Client: The target is a pyrin domain-containing protein from Percomorphaceae.

Target sequence: MPPNTIRKALADTLEDLSKRDFEKFCHEILDRREEPRIRRNRLEGKNYLDVVDVLVCTFTESKALQVTVETLRQIDCNEDADALGEITVYISASI

Starting antibody Fv, numbered sequentially along each chain: VH: QVQLQESGPGLVKPSQTLSLTCSFSGFSLSKVGSGVGWIRQPSGKGLEWLAYIDHKGEKSYNPSLKSRLTISKDTSKNQVSLKITSVTAADTAVYFCARQLVNFLNYWGQGTLVTVSS VL: DIQMTQSTSSLSASVGDRVTITCRASQRISNRLAWYQQKPGKAVKLLIYYAKHLQSGVPSRFSGSGSGTDYTLTISSLQQEDFATYFCQQHYTNSLTFGQGTKLEIK

Computed backbone of the complex, before any changes:
């Protein structure tokens, strides 16, 4: 079913990444210099669902979306970034 | 830019299986939020939603037609297919595919006419 | 299934008129209501989603309103290119249903 929440859209997006791209995503999240920062032990060895929870708890839903799209672009997952950005425009219109 | 195009047989005999293909560009079924739906319109009548398939391969069917419908996708070819078994004259319609998001249809194909006749 | 009813099957109007098309759902649909425009020989076009949100590229003379079971599409100043058939569709459930359509014709 299509995602109808920001959390589900993030989860579906991260689940669909290759193992390599998911690892690059997490590495890029840890390299962010802007506060709030995520400590390494929060992401190390975590699955995509745990990473979504960390992102949402750290940034709130709307900021976690922005950070995710930005990070996907930084690791050259531009099609994933475009898709996530588009669907969340429609999800946000429902709120 | 998102584009969708339907192709089909034009003419199908009663009791046969109708096969339709949707070819699309400007989006990928491998990415979140993307899905394709099928809609039909008999001549001079309203629109009837038939089926939907999402990027994960999850499917939904119109309950009144579910036993006769099969939707499938080929993500690498950017194609979605619909089969309708045991067709009758009531299946004569223009068939559309469309990009379906959050249960509405933001981009549609031009439609293809399928006539069921002896 | 949720039945969608467009009580008017056709309307006649002139260029420049304000036109209102109505749609009623058989139950509350929480503003999950889309409007579509259909012209012969052209792809169907999404106008409105979530009852009042204009799809990108749709002229601002189109607007949507309503709540609960009763929804409207308004064209504030009718143009020659707006003569078409208009459908509403509920997007509240996974079993999408449409109104039967309202044809807007030249008076």
């Amino acid at each position: 079913m299509p995602p109808n929440t920001i959390r589900k859209a993030l989860a579906d997006t991260l689940e669909d990444l290759s193992k390599r791209d998911f690892e690059k995503f997490c590495h890029e999240i840890l390299d962010r210099r802007e506060e709030p920062r995520i400590r390494r032990n929060r992401l190390e060895g975590k699955n995509y669902l745990d990473v979504v929870d960390v992102l949402v708890c750290t940034f709130t839903e709307s900021k976690a979306l922005q950070v995710t799209v930005e990070t996907l672009r930084q690791i050259d997952c531009n099609e994933d970034a475009d898709a996530l950005g588009e669907i969340t425009v429609y999800i946000s219109a429902s709120i | 830019q998102v584009q969708l195009q339907e192709s089909g047989p034009g003419l199908v005999k009663p009791s046969q299986t109708l096969s339709l293909t949707c070819s699309f560009s400007g989006f990928s079924l491998s990415k979140v939020g993307s899905g394709v739906g099928w809609i039909r319109q008999p001549s001079g009548k309203g629109l009837e939603w038939l089926a939907y398939i999402d990027h994960k391969g999850e499917k939904s069917y119109n309950p009144s037609l579910k036993s006769r419908l099969t939707i499938s996708k080929d993500t690498s070819k950017n194609q979605v297919s619909l089969k309708i078994t045991s067709v009758t004259a009531a299946d004569t319609a223009v068939y559309f595919c469309a990009r379906q998001l959050v249960n509405f249809l933001n981009y549609w194909g031009q439609g293809t006419l399928v006539t069921v006749s002896s | 299934d949720i039945q969608m009813t467009q009580s008017t099957s056709s309307l006649s109007a002139s260029v420049g008129d304000r036109v209102t098309i109505t749609c009623r759902a058989s139950q509350r649909i929480s503003n999950r209501l889309a409007w579509y425009q259909q012209k012969p020989g052209k792809a169907v076009k999404l106008l409105i989603y979530y009852a009042k949100h204009l799809q990108s590229g749709v002229p601002s003379r189109f607007s949507g309103s309503g709540s609960g079971t009763d929804y409207t599409l308004t064209i504030s100043s009718l143009q020659q290119e707006d003569f078409a058939t208009y459908f509403c569709q509920q997007h509240y459930t996974n079993s999408l249903t449409f109104g039967q359509g309202t044809k807007l014709e030249i008076k």

Consultant: Every structure and binding outcome here is computed rather than measured.

Client: My colleague thinks the first trial, heavy Leu101Tyr with light Gln55Arg, binds more poorly than the start. Is that true?

Consultant: Yes, predicted binding is weaker. Heavy Leu101 rests against target Ile87 and Tyr90, and light Gln55 hydrogen-bonds to that same tyrosine. The variant cannot be placed reliably, so its contacts are unknown. Two larger side chains may crowd this helix, but neither can be blamed alone.

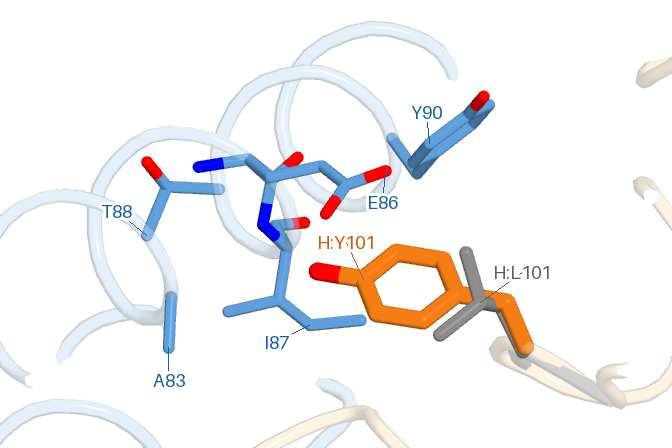
Heavy Leu101Tyr, laid onto the earlier pose, with the old side chain gray, the new one orange, and target residues including Ile87 and Tyr90 blue. The close-ups each come from a single predicted structure, whose polar contacts are dashed; some don't hold up in repeat predictions, and the text doesn't count them.

Client: Characterise the outcome of heavy Lys31Arg with light Gln55Phe.

Consultant: Impaired binding is predicted, so the start stands. Heavy Lys31 touches target Ala83 and forms a salt bridge with target Asp80. Arginine keeps the charge, whereas phenylalanine cannot supply light Gln55's hydrogen bond to target Tyr90. That loss could matter, though this pair yields no dependable structure to show it.

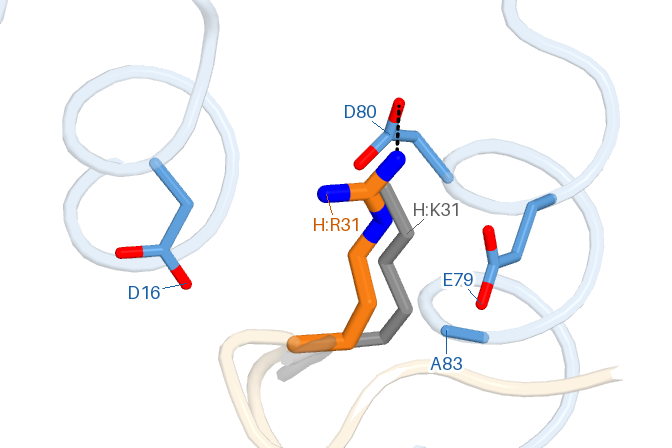
Heavy Lys31Arg beside target Glu79, Asp80 and Ala83.

Client: Does heavy Asp54Trp bind more tightly than the start?

Consultant: Yes, it is predicted to, and it becomes the best design so far. The aspartate hydrogen-bonds to the backbone of target Met1, while tryptophan lies against target Met1, Pro2 and Asp12. Nearby, heavy Lys56 switches a salt bridge from target Asp12 to Asp16, and heavy Glu58 settles against target Met1. The broad ring probably helps by covering the target's N-terminal loop, and shedding a negative charge near an acidic helix may help too.

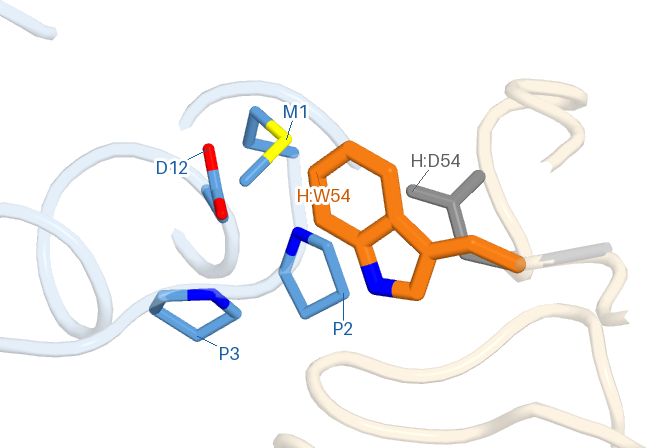
Heavy Asp54Trp with target Met1, Pro2, Pro3 and Asp12.

Client: Is heavy Trp54Asp with light Arg32Asn a poorer binder than that design, as my colleague suspects?

Consultant: Yes, modelled binding falls, and heavy Trp54 stays. Aspartate trades the ring's packing for the earlier backbone hydrogen bond, and the neighbouring contacts revert. Light Arg32 only grazes target Ser94, and asparagine there makes no lasting contact. Undoing the previous gain is probably explanation enough, though the light substitution may contribute.

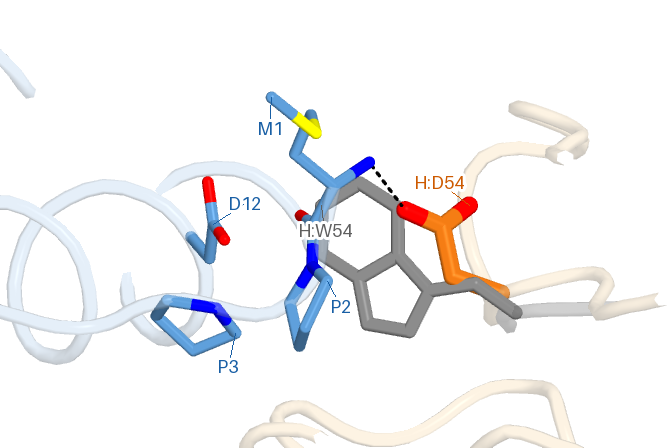
Heavy Trp54Asp with target Met1, Pro2, Pro3 and Asp12.

Client: How would you characterise heavy Lys31Leu with heavy Val102Leu?

Consultant: Predicted binding improves, and both leucines are carried forward. Heavy Leu31 gives up the salt bridge but lies along target Glu79, Asp80 and Ala83. Heavy Val102 scarcely reaches target Pro3 and Ile87, whereas the longer leucine meets target Ile87, Tyr90 and Ile91. Fuller coverage of that hydrophobic helix face is a plausible reason, but the credit cannot be divided.

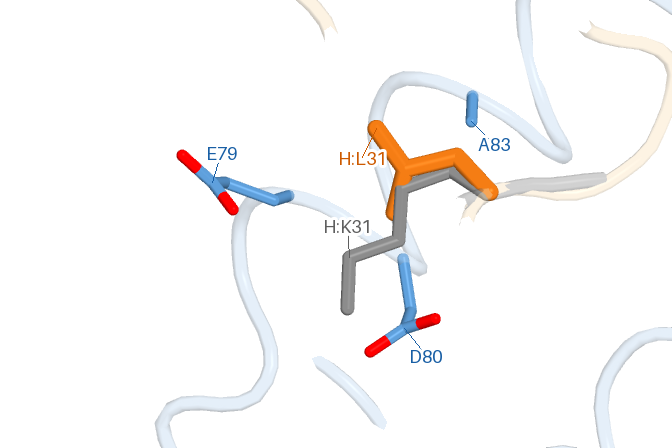
Heavy Lys31Leu beside target Glu79, Asp80 and Ala83.

Client: Does heavy Trp54Arg with heavy Leu102Asn bind more tightly than the best design so far?

Consultant: No, computed binding is far weaker. Heavy Trp54 covers target Met1 and Pro2, and heavy Leu102 covers target Ile87, Tyr90 and Ile91. No trustworthy arrangement emerges for their replacements. My inference is that putting polar groups on two nonpolar patches at once sacrifices too much packing.

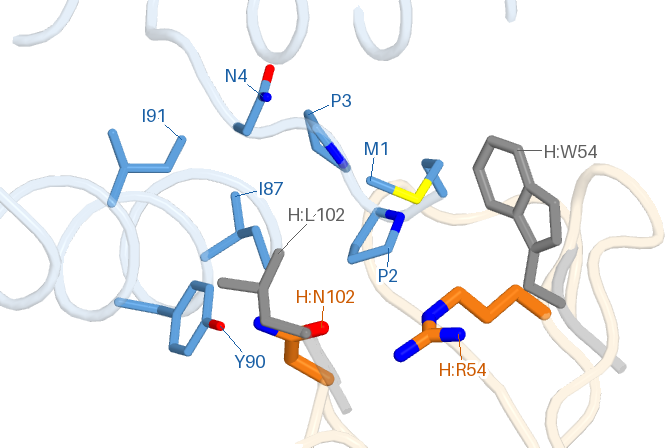
Heavy Leu102Asn and Trp54Arg with target residues including Met1, Pro2, Ile87, Tyr90 and Ile91.

Client: My colleague expects poorer binding from heavy Val32Ile with heavy Glu58Leu. What is your opinion?

Consultant: The prediction agrees with your colleague. Heavy Val32 sits against target Pro3, Ala83 and Leu84, and isoleucine additionally reaches target Ala9, Asp12 and Thr13. Heavy Leu58 still touches target Met1 but lacks glutamate's hydrogen bond to its backbone. Wider contact need not mean a better fit, although this trial alone cannot separate crowding from the lost bond.

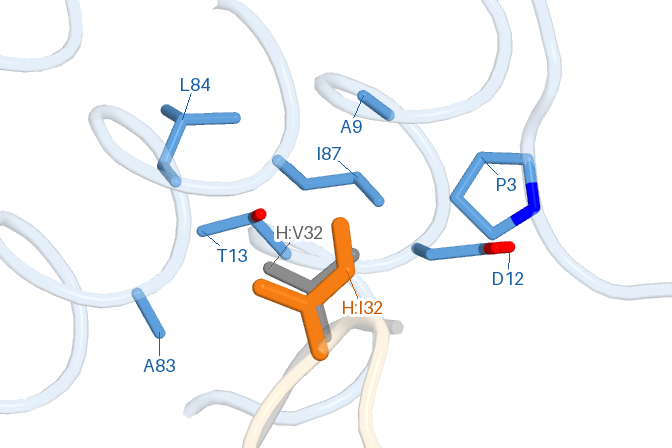
Heavy Val32Ile among target Pro3, Ala9, Asp12, Thr13, Ala83 and Leu84.

Client: Characterise heavy Val32Ser with light Ile29Val.

Consultant: Binding is predicted to be impaired. Heavy Ser32 touches target Asp12 and Thr13 in place of valine's nonpolar partners, target Pro3, Ala83 and Leu84. Light position 29 has no persistent contact with either side chain, so lost hydrophobic packing at heavy 32 is the likelier cause.

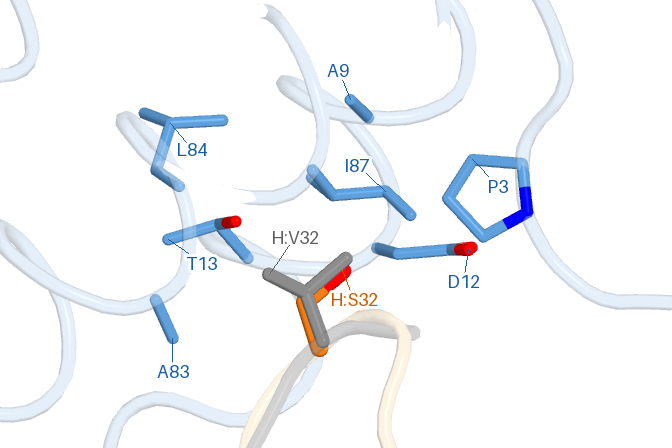
Heavy Val32Ser among target Pro3, Asp12, Thr13, Ala83 and Leu84.

Client: Does heavy Val32Ile tighten binding when paired with light Tyr49Trp?

Consultant: No, expected binding is weaker than for the best design so far. Here isoleucine adds target Ala9, Asp12 and Ile87 but leaves Leu84. Light Trp49, a framework residue, meets target Tyr90 and Ala93 as tyrosine does. Despite some gains elsewhere, heavy Asn106 loses its hydrogen bond to target Tyr90, and heavy Leu102 loses target Ile91. Either enlargement may disturb the fit.

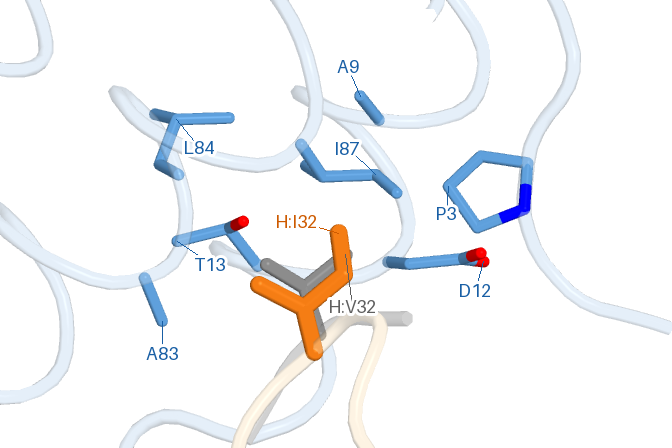
Heavy Val32Ile with target Pro3, Ala9, Asp12, Ala83 and Ile87.

Client: Is my colleague justified in thinking heavy Leu31Glu weakens binding?

Consultant: Yes, according to the prediction. Leucine contacts target Glu79, Asp80 and Ala83, while glutamate keeps only the alanine and brings its negative charge close to target Glu79. Repulsion is the natural inference, and added packing by heavy Val32 and Leu101 does not compensate.

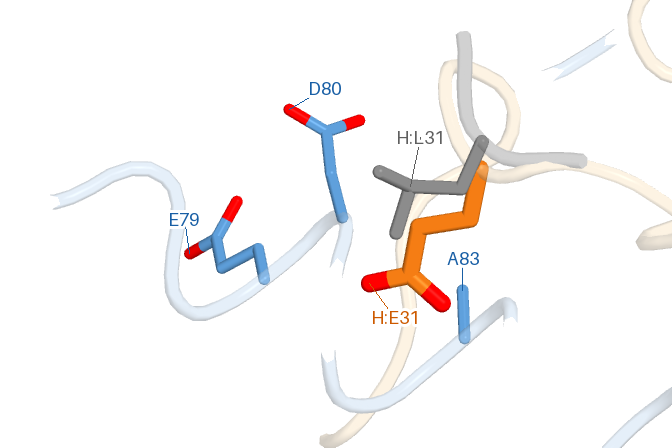
Heavy Leu31Glu beside target Glu79, Asp80 and Ala83.

Client: Describe the outcome of light Tyr50Leu with light His53Gly.

Consultant: Modelled binding is impaired. Light Leu50 retains tyrosine's contacts with target Ala93 and Ser94, but glycine has no side chain to replace histidine against target Ala93. The hydrogen bond from heavy Asn106 to target Tyr90 also disappears. Together, the smaller residues may support this end of the helix less well.

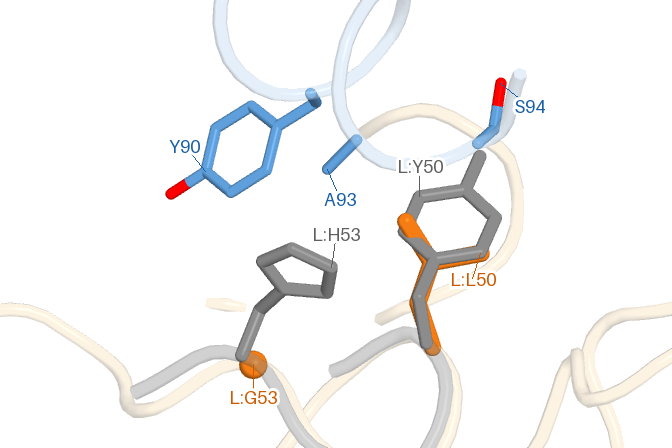
Light Tyr50Leu and His53Gly with target Tyr90, Ala93 and Ser94.

Client: Does heavy Glu58Leu alone bind more tightly?

Consultant: No, predicted binding is essentially unchanged, and glutamate stays. Leucine forfeits the hydrogen bond to target Met1's backbone but touches both Met1 and Pro2, while heavy Lys56 gains a salt bridge to target Asp12. These changes may cancel. This also suggests that heavy Val32Ile is the costly member of their earlier pairing.

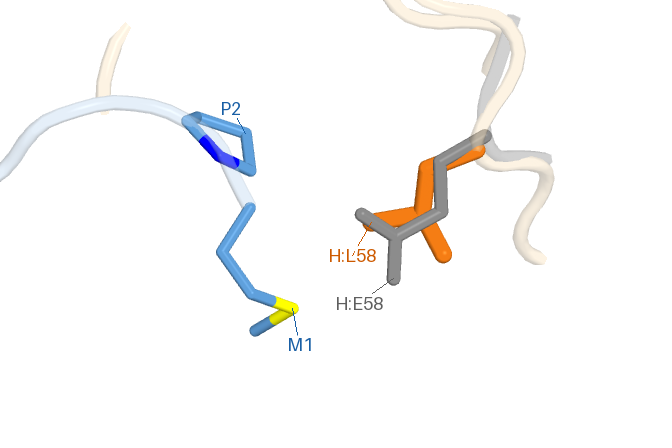
Heavy Glu58Leu beside target Met1 and Pro2.

Client: My colleague believes heavy Lys56Asp with heavy Phe104Ile binds more poorly. Do you agree?

Consultant: Yes, and the predicted loss is large. Heavy Lys56 touches target Asp12 and forms salt bridges with target Glu15 and Asp16; aspartate holds on to none of them. Heavy His55 and Glu58 lose their hydrogen bonds too. Heavy position 104 contacts target Tyr90 either way, so I suspect the charge reversal facing an acidic patch.

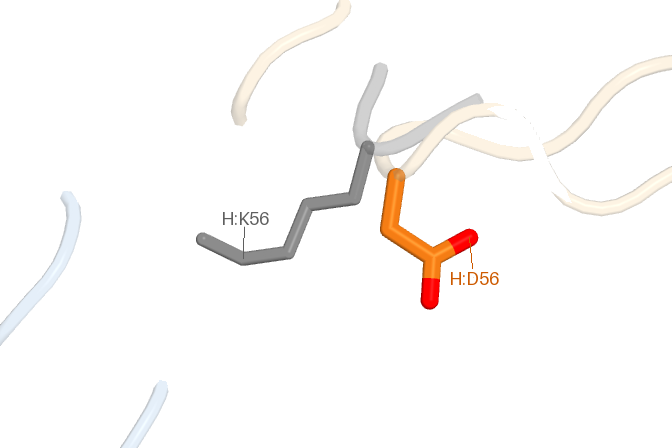
Heavy Lys56Asp, with the old binder laid onto the new pose and no target residue near enough to draw.

Client: Characterise heavy Lys56Gln by itself.

Consultant: Computed binding is impaired. Glutamine offers a hydrogen bond to target Glu15 in place of lysine's salt bridges to Glu15 and Asp16. Since even a neutral polar replacement falls short, the positive charge itself appears valuable.

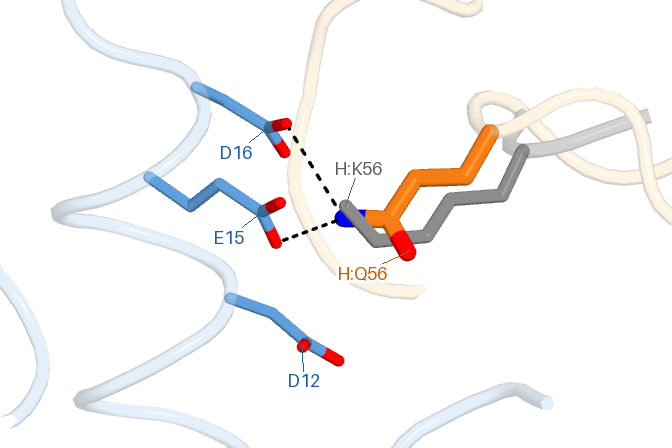
Heavy Lys56Gln with target Asp12, Glu15 and Asp16.

Client: Does light Tyr49Trp with light Asn94Trp bind more tightly than the best design so far?

Consultant: No, it is predicted to bind more weakly. Light Trp49 adds target Val89 to its partners Tyr90 and Ala93, and light Trp94 covers target Met1 and Pro2, where asparagine only brushes Met1. Yet heavy Asn106 loses its hydrogen bond to target Tyr90, and heavy Leu102 parts from target Ile91. Both trials containing light Trp49 share these losses, which implicates it without isolating it.

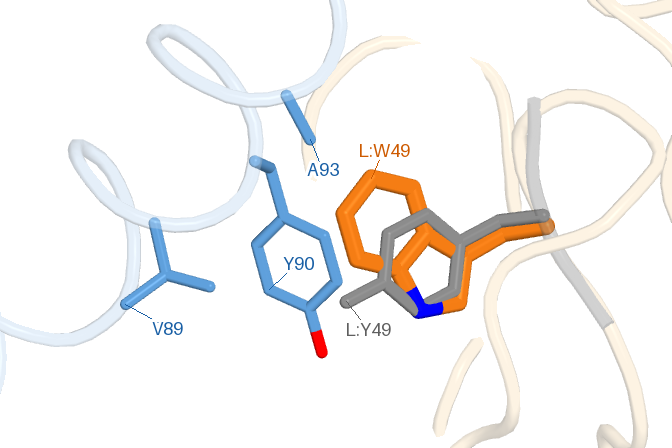
Light Tyr49Trp beside target Val89, Tyr90 and Ala93.

Client: Is it true, as my colleague thinks, that heavy His55Asn with heavy Phe104Ile binds more poorly?

Consultant: No, it is predicted to bind far more strongly, and both substitutions are kept. Heavy Asn55 hydrogen-bonds to target Asp16 as histidine does, and heavy Ile104 meets target Tyr90 as phenylalanine does. Around them, heavy Leu101 gains target Glu86 and Ile87, heavy Val32 exchanges target Pro3 for Ala9, and heavy Lys56 and Glu58 shed some packing.

The smaller side chains may let the loops seat better, but the contacts do not really explain so large a gain. Heavy Ile104 also appears in the much weaker heavy Lys56Asp variant, and neither new residue is tested alone.

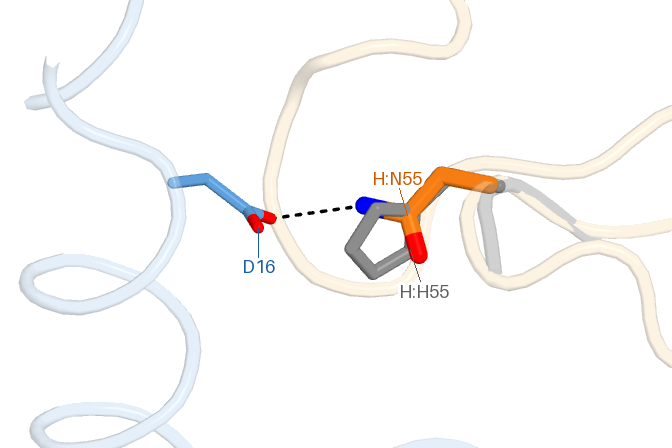
Heavy His55Asn beside target Asp16.

Client: Against that design, characterise heavy Leu31Asp with heavy Leu101Met.

Consultant: Predicted binding is greatly impaired. Heavy Asp31 loses leucine's contact with target Asp80 and puts a negative charge near target Glu79, while heavy Asn55 loses its hydrogen bond to target Asp16. Methionine keeps heavy Leu101's partners, target Glu86, Ile87 and Tyr90. Repulsion would fit the earlier glutamate result at heavy 31, though methionine may add to the cost.

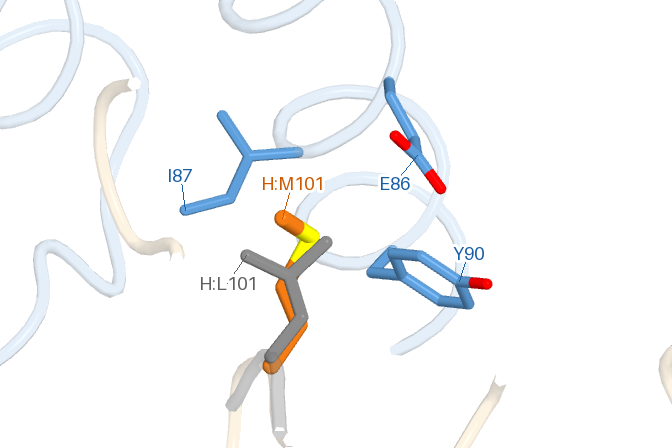
Heavy Leu101Met with target Glu86, Ile87 and Tyr90.

Client: Does heavy Asn106His bind more tightly than the best design so far?

Consultant: No, modelled binding is much weaker. Asparagine hydrogen-bonds to both target Glu86 and Tyr90. Histidine bonds to and leans on the tyrosine but loses the glutamate. The compact amide seems to link the two with a geometry that the ring cannot match.

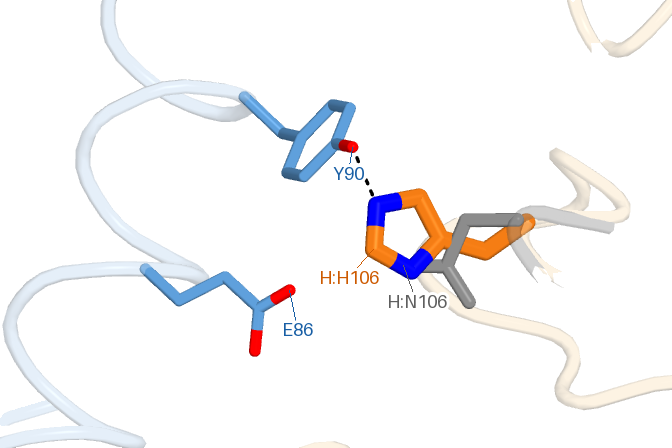
Heavy Asn106His with target Glu86 and Tyr90.

Client: Which design ranks highest overall?

Consultant: The one carrying heavy Lys31Leu, Asp54Trp, His55Asn, Val102Leu and Phe104Ile, with the light chain unchanged. Its predicted binding is far better than the start's, and its interface is modelled with confidence.

Final sequence: VH: QVQLQESGPGLVKPSQTLSLTCSFSGFSLSLVGSGVGWIRQPSGKGLEWLAYIWNKGEKSYNPSLKSRLTISKDTSKNQVSLKITSVTAADTAVYFCARQLLNILNYWGQGTLVTVSS VL: DIQMTQSTSSLSASVGDRVTITCRASQRISNRLAWYQQKPGKAVKLLIYYAKHLQSGVPSRFSGSGSGTDYTLTISSLQQEDFATYFCQQHYTNSLTFGQGTKLEIK

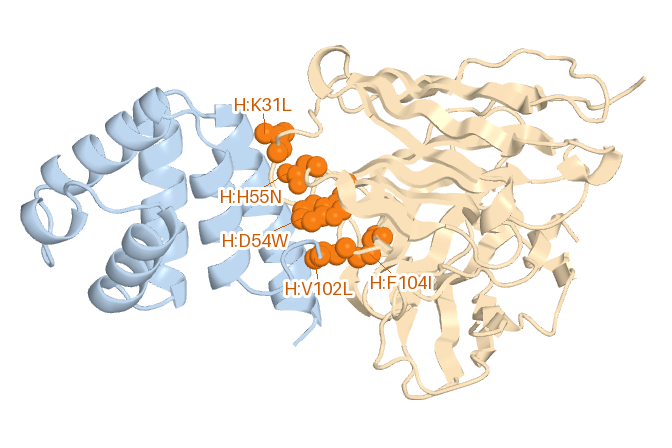
The whole final complex, with the target pale blue, the binder pale orange and side chains that differ from the start as orange spheres.

Client: What does this target want from a binder?

Consultant: The predictions favor hydrophobic packing edged with hydrogen bonds around target Ile87 and Tyr90. Heavy Leu101, Leu102 and Ile104 provide the aliphatic surface, while the amides of heavy Asn106 and light Gln55 bond to the tyrosine. Heavy Asn106 also reaches target Glu86, which forms a salt bridge with heavy Arg99, a position never varied. Light Tyr49, Tyr50 and His53 gather around target Ala93.

Elsewhere, they favor tryptophan at heavy 54 over the target's N-terminal loop, a hydrogen-bond partner for target Asp16 at heavy 55, and a positive charge at heavy 56 facing target Glu15 and Asp16. Leucine suits heavy 31 and compact valine suits heavy 32, while heavy 58 accepts glutamate or leucine.

They disfavor acidic residues at heavy 31, 54 and 56, and histidine at heavy 106. Less certainly, since the evidence comes from paired substitutions, they also argue against polar residues at heavy 32 and 102, trimming light 50 and 53, and extra bulk at heavy 101, light 49 or light 55 around target Tyr90.